Side-chain changes in a nanobody designed against a HicA family toxin

Target sequence: MNYTGKHLTKAALKLGYMIKEGGKHILVFDPTTGRLISIFPRGKIKKKGTLAAILKQLGVTEAELKNLI

Starting nanobody (VHH) sequence: QVQLVESGGGLVQPGGSLRLSCAASGFTIDTLSYGWFRQDPGKEREFVAALRMTDDTAAYADSVKGRFTISRDNAKNTLYLQMNNPKPEDTAVYYCARALGVLLPTSPEDYAYWGQGTQVTVSS

A model of the two together, with the target as the first chain:
């Protein structure tokens, strides 16, 4: 499945993170500390290595992501 | 692939100590919330402790406050429960659990993944 920033945003919101849009990218924050957790583009996530890094930052597997979107 | 494996259970004397470990594989534990629960045969799982991994905020059941400590080692991808001054009523199977969220839930219904459990027996 090809994932986009919209898919990752939906998952991040369900996980309880906060989202801010910063120009060409979506920013994910921990609501309790204000720390930046992840950054990804709005559009398609083109590289598998980039997706894996984002998922690690969010704290979920790809299987869990599929169930959140 | 996603696994939580508890270890470190066994027989302990009242007033002693025991440390439980929960090794995670298939994901990292540096975000979301994780907890320890315990269960007697025929009863529902009871909340023991939980940790929010982004800021180390912890919650404890009243029955264990001041005696048990939840902690983690991100380098080992492992959650811990330090059990000091255990009592016979702490005898149970202990489970670690993973919530799919950064909130600090205390109900078993809010946890999505569970280990197989480790028995702790506190001698009377």
């Amino acid at each position: 499945m090809n994932y986009t920033g919209k898919h990752l945003t939906k998952a991040a919101l369900k996980l309880g993170y906060m989202i801010k849009e910063g120009g060409k990218h979506i920013l994910v924050f921990d609501p309790t500390t204000g720390r930046l957790i992840s950054i990804f583009p709005r559009g398609k996530i083109k590289k598998k290595g980039t997706l894996a890094a984002i998922l690690k930052q969010l704290g979920v597997t790809e299987a869990e992501l599929k169930n959140l979107i | 692939q996603v696994q939580l494996v508890e270890s470190g259970g066994g027989l302990v004397q009242p007033g002693g100590s025991l440390r439980l470990s929960c090794a995670a594989s298939g994901f990292t534990i540096d975000t979301l919330s994780y907890g320890w629960f315990r269960q007697d045969p025929g009863k529902e799982r009871e909340f023991v402790a939980a940790l929010r991994m982004t800021d180390d905020t912890a919650a404890y059941a009243d029955s264990v406050k001041g005696r048990f400590t939840i902690s983690r080692d991100n380098a080992k991808n492992t959650l811990y429960l330090q059990m000091n001054n255990p009592k016979p009523e702490d005898t149970a199977v202990y489970y670690c659990a993973r919530a799919l969220g950064v909130l600090l839930p205390t109900s078993p219904e809010d946890y999505a993944y569970w280990g197989q459990g480790t028995q702790v027996t506190v001698s009377s």

The target was a type II toxin-antitoxin system HicA family toxin from a Deltaproteobacteria bacterium. The site comprised helical residues K14, L15, K56–L58, E64 and L68, strand residue I37, and loop residues G16, Y17, D30–T33, R35 and G59–T61. All structures and binding effects came from computation rather than experiment. Numbering runs sequentially along each chain and follows no antibody scheme. Below, residues belong to the binder unless marked as the target's, and the parent is the best design at the time of each trial.

Trial 1. D55->Q changed a CDR2 aspartate that hydrogen-bonded to target T32 and packed against target T33. Binding dropped, per the model. The variant could not be placed reliably, perhaps because the longer glutamine fitted poorly beside these threonines.

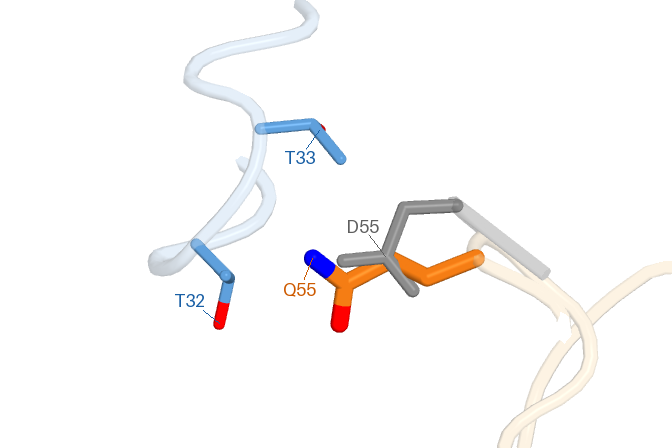
D55->Q beside target T32 and T33, with the old side chain gray, the new one orange and target residues blue. Each close-up shows one of several predicted models, with close polar atoms joined by dashes; a bond that most other predictions lack is treated as absent in the text.

Trial 2. V102->I enlarged a CDR3 valine that shared a backbone hydrogen bond with target L15 and lay against target G16, Y17 and P31. The variant was predicted to keep the parent's affinity. Isoleucine preserved these contacts, suggesting room for another methyl group, although T31, T54 and D55 lost some of theirs. The starting design remained the parent.

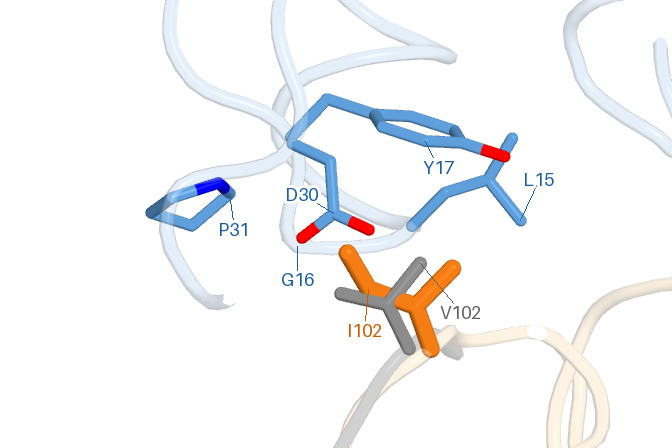
V102->I with target L15, G16, Y17, D30 and P31.

Trial 3. T28->M replaced a CDR1 residue that grazed target K56, and V102->T altered the valine on target L15–Y17 and P31. The pair rendered the binder far less potent in predicted binding. No dependable pose emerged. A hydroxyl may suit the nonpolar contacts of position 102 poorly, but the mutations were not separated.

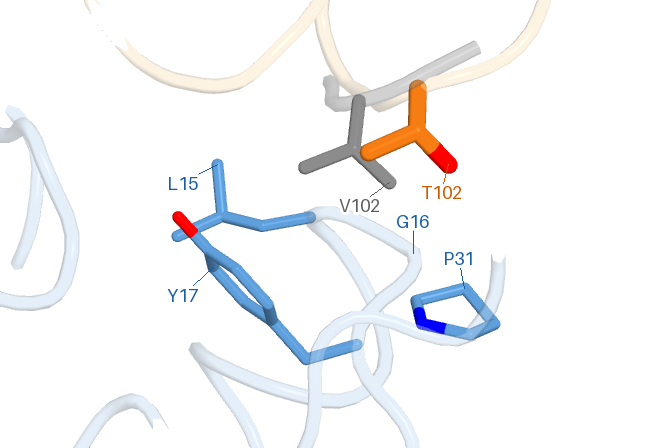
V102->T with target L15, G16, Y17 and P31.

Trial 4. T31->I, T54->N, R98->N and L100->N were tried together. T31 had hydrogen-bonded to target Y17 and the target L58 backbone, and T54 to target D30. R98 had bonded to the target G59 backbone and formed a salt bridge with target E64, against which L100 packed. Modelled binding fell sharply. The binder's placement became uncertain, plausibly because hydrogen bonds, a charge pair and hydrophobic packing were disturbed at once.

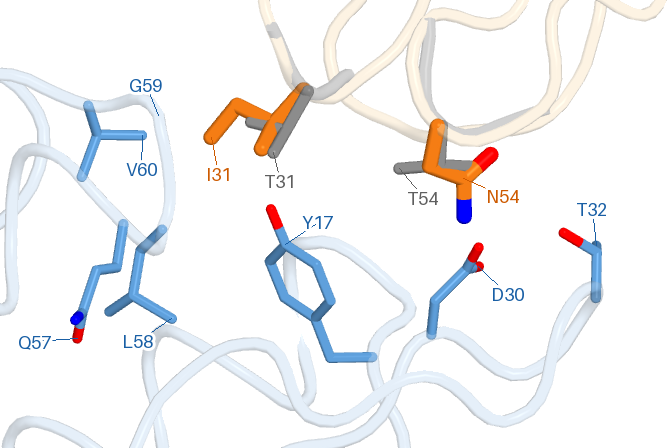
T31->I and T54->N laid onto the parent's pose, with target Y17, D30, T32 and Q57–V60.

Trial 5. R52->I changed a CDR2 arginine resting on target T32, and Y113->R changed a CDR3 tyrosine that packed against and hydrogen-bonded to target E64. The variant was expected to lose much of its affinity. No credible complex was obtained. Offering the glutamate a positive partner evidently did not offset removing the original side chains, though either mutation could have been responsible.

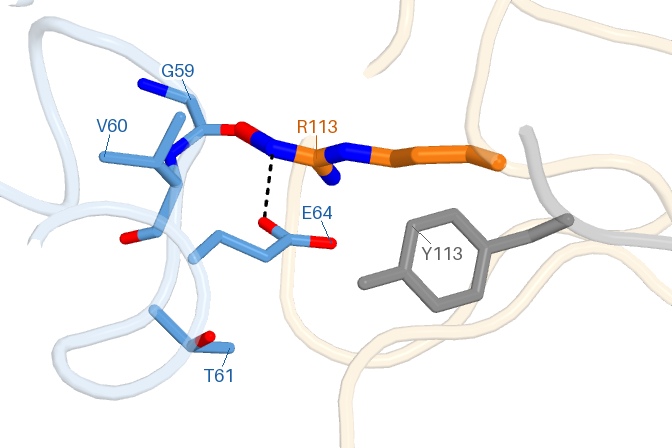
Y113->R with target G59, V60, T61 and E64.

Trial 6. V102->I, at the contact with target L15–Y17 and P31, was combined with L103->R, where leucine had no stable contact. These mutations made the binder more potent in the prediction, and the variant became the parent. I102 retained the valine's contacts and R103 hydrogen-bonded to the target K14 backbone, while T31 lost its hydrogen bonds. Since V102->I alone had been neutral, the gain probably involved position 103, though not necessarily its new bond.

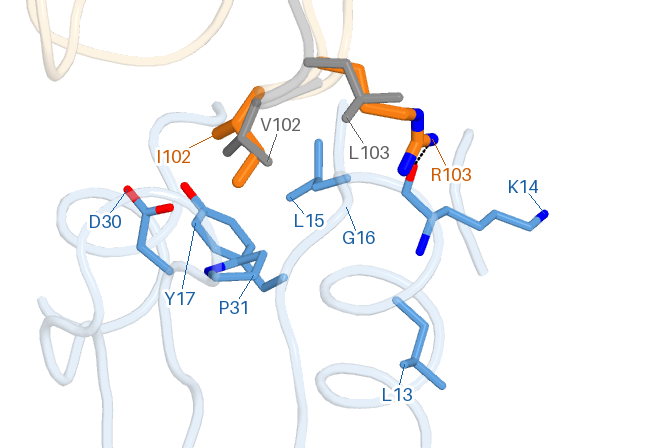
V102->I and L103->R with target L13–Y17, D30 and P31.

Trial 7. G101->L was tried at a CDR3 glycine that brushed target L15. Binding rose greatly, per the model, and the mutation was carried forward. Leucine itself only skimmed target K14 and L15, but L32 now packed against target L15 and Y17, and T31 regained its bond to target Y17. The benefit may therefore have been indirect, through a shift in how the loops sat.

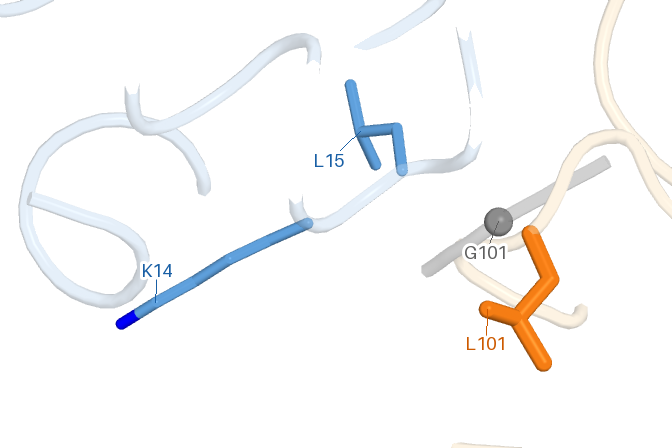
G101->L with target K14 and L15.

Trial 8. F27->G, T54->L, L101->G and P105->V were introduced together. F27 had lightly touched target T61, T54 had hydrogen-bonded to target D30, L101 had skimmed target K14 and L15, and P105 had no lasting contact. The variant was predicted to gain affinity and became the parent, despite restoring glycine at 101. L54 packed against target D30, while G27 and V105 made no stable contacts. The contacts gained by T31 and L32 in trial 7 disappeared, but T31 settled against target G59 and L100 reached target L15 and L68. This hydrophobic packing may have helped, although no single mutation could be credited.

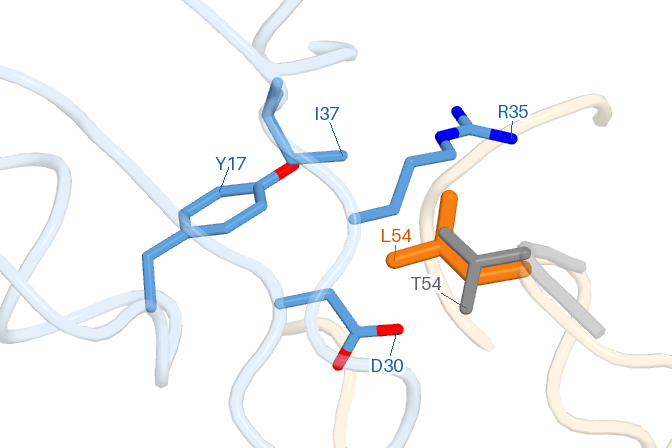
T54->L with target Y17, D30, R35 and I37.

Trial 9. R52->S shortened an arginine that by now formed a salt bridge with target D30, besides hydrogen-bonding to and packing against target T32. The mutation left the binder far less potent in modelled binding. Serine made no lasting contact, and D55 came away from target T33. Arginine's reach and charge probably anchored CDR2 to this target loop.

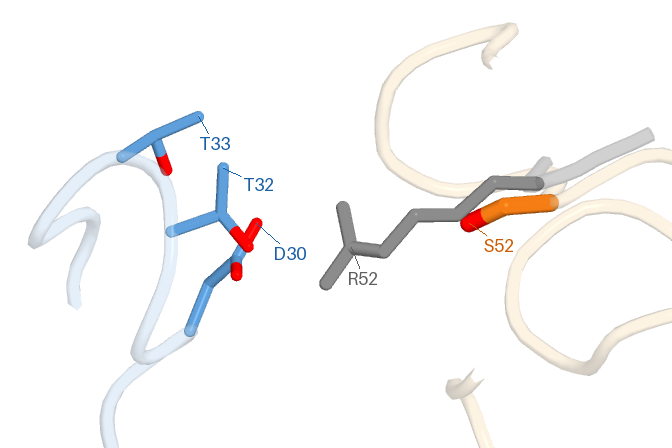
R52->S with target D30, T32 and T33.

Trial 10. L54->P and R98->T were tried at the leucine on target D30 and the arginine bonded to target G59 and E64. Predicted binding dropped steeply. The model found no reliable arrangement. Threonine cannot form the salt bridge and proline may have distorted CDR2, so either could explain the loss.

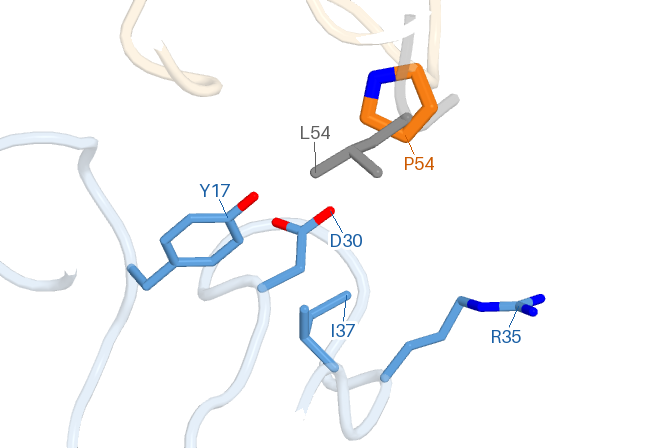
L54->P with target Y17, D30, R35 and I37.

Trial 11. R103->F replaced an arginine that in this parent only grazed target L15 and G16. The variant was expected to match the parent's affinity and was not retained. The ring packed against target G16 and P31, and T31 exchanged packing for hydrogen bonds to the target L58 and G59 backbones. Additional contacts thus brought no evident advantage.

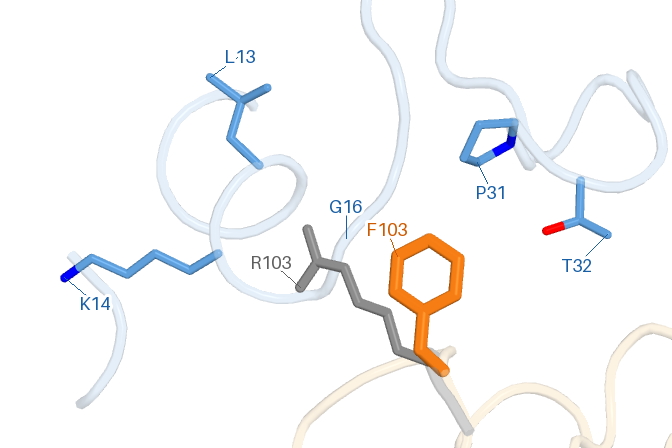
R103->F with target L13, K14, G16, P31 and T32.

Trial 12. R103->Q put a neutral amide at the same position near target L15 and G16. It rendered the binder neither more nor less potent in the prediction, and R103 was kept. Glutamine hydrogen-bonded to target T32. Positive charge appeared dispensable at this peripheral position.

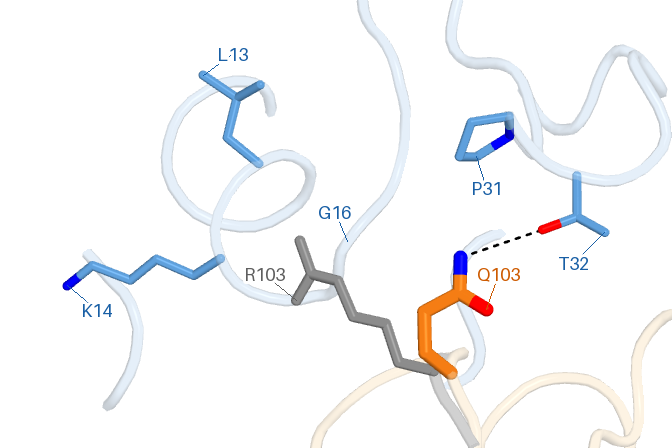
R103->Q with target L13, K14, G16, P31 and T32.

Trial 13. R52->N was tried at the arginine engaging target D30 and T32. Binding fell markedly, per the model. Asparagine made no persistent contact, and L32, D55 and L100 each lost packing, despite some new contacts at T31 and I102. As with serine, a short neutral side chain apparently could not span the gap.

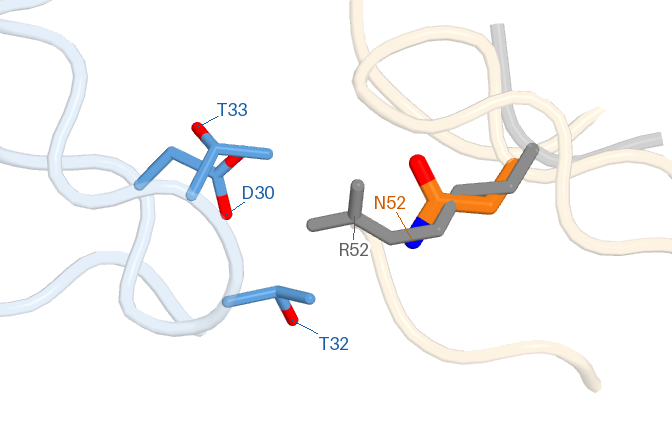
R52->N with target D30, T32 and T33.

Trial 14. D55->N changed the aspartate packed against target T33, and R103->P changed the arginine brushing target L15 and G16. The variant was predicted to retain the parent's affinity and was not adopted. Both new residues kept those contacts, and T31 bonded to the target L58 backbone. Set against the glutamine of trial 1, this suggested that size mattered more than charge at position 55, although the backgrounds differed.

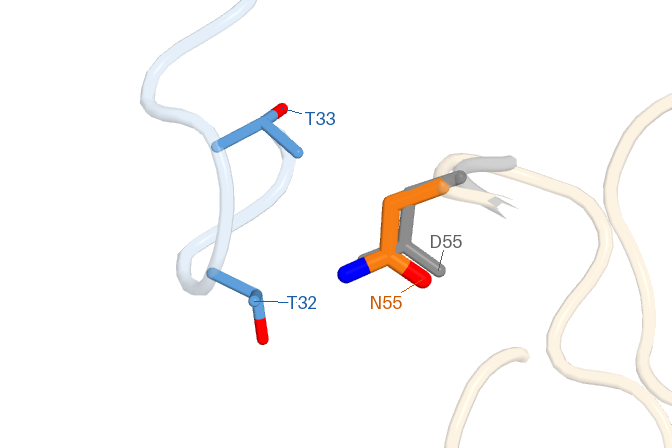
D55->N with target T32 and T33.

Trial 15. L100->I, I102->L, R103->G and Y113->N were combined. L100 had packed against target L15, E64 and L68, I102 and R103 had lain along the target loop around G16, and Y113 had bonded to target E64. The set made the binder much less potent in predicted binding. L102 kept the isoleucine's contacts and G103 had no stable ones, while I100 merely grazed target K14 and N113 hardly reached target E64. Lost packing around the target's E64 helix was the likeliest cause, though it was not isolated.

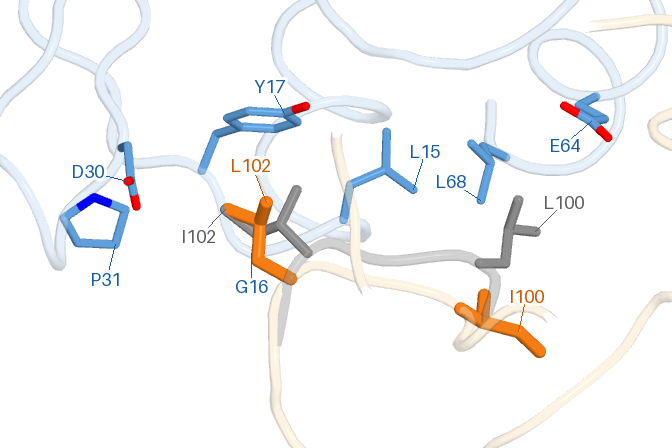
I102->L and L100->I with target L15–Y17, D30, P31, E64 and L68.

Trial 16. L32->S and I102->Y were tried at the CDR1 leucine on target G59 and the isoleucine against target L15–Y17. Modelled binding declined sharply. Y102 lost the backbone bond to target L15, instead bonding to target Y17 and K56 and packing against target L58 and G59. S32 and G101 made backbone bonds to target G59, and binder D30 paired with target K56, but R52, L54 and D55 all lost contacts. The bulky ring may have displaced the binder, although the serine could also have contributed.

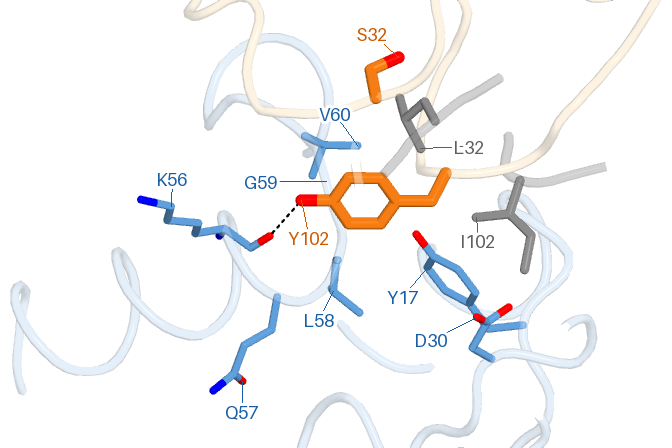
I102->Y and L32->S with target Y17, D30 and K56–V60.

Trial 17. L32->Y, R52->G, L100->F and R103->Y altered the residues contacting target G59, target D30 and T32, target L15, E64 and L68, and target L15 and G16, respectively. The variant was expected to lose a great deal of affinity. It had no trustworthy pose. Given trials 9 and 13, removing R52 may have sufficed, leaving the effect of the aromatic rings unknown.

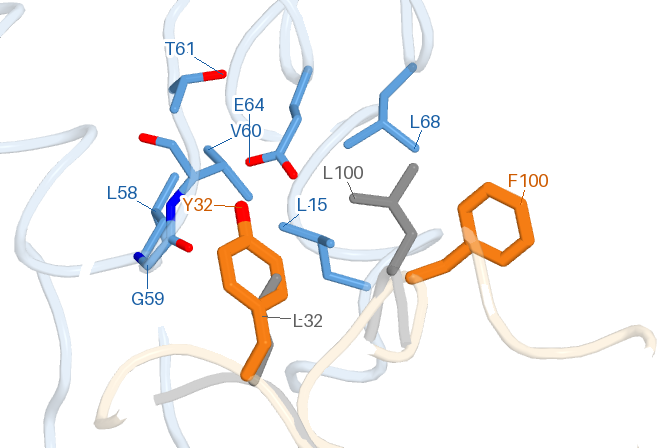
L100->F and L32->Y laid onto the parent's pose, with target L15, L58–T61, E64 and L68.

The best design was that of trial 8, carrying F27->G, T54->L, V102->I, L103->R and P105->V. It had a confidently modelled interface and was predicted to bind far better than the starting design.

Final sequence: QVQLVESGGGLVQPGGSLRLSCAASGGTIDTLSYGWFRQDPGKEREFVAALRMLDDTAAYADSVKGRFTISRDNAKNTLYLQMNNPKPEDTAVYYCARALGIRLVTSPEDYAYWGQGTQVTVSS

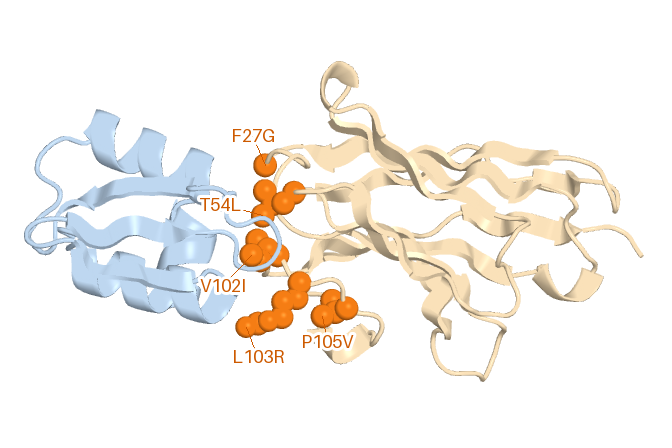
The final complex, with the target pale blue, the binder pale orange and side chains differing from the start as orange spheres.

For this target, the predictions favored a binder that engaged the acidic residues on both sides of the site and packed aliphatic side chains between them. The clearest requirement was a long, positive arginine at 52, reaching target D30 and T32. R98 and Y113 held target E64, and L100 packed against target L15, E64 and L68, although these positions were changed only in combinations. Position 102 suited valine or isoleucine against target G16 and Y17, with its backbone bonded to target L15. T31 and L32 covered target G59, leucine fitted at 54, and position 55 accepted a compact aspartate or asparagine. Position 103 tolerated varied chemistry. The predictions argued against shortening R52 or lengthening residue 55 to glutamine and, less certainly, against threonine or tyrosine at 102 and replacing the residues around target E64.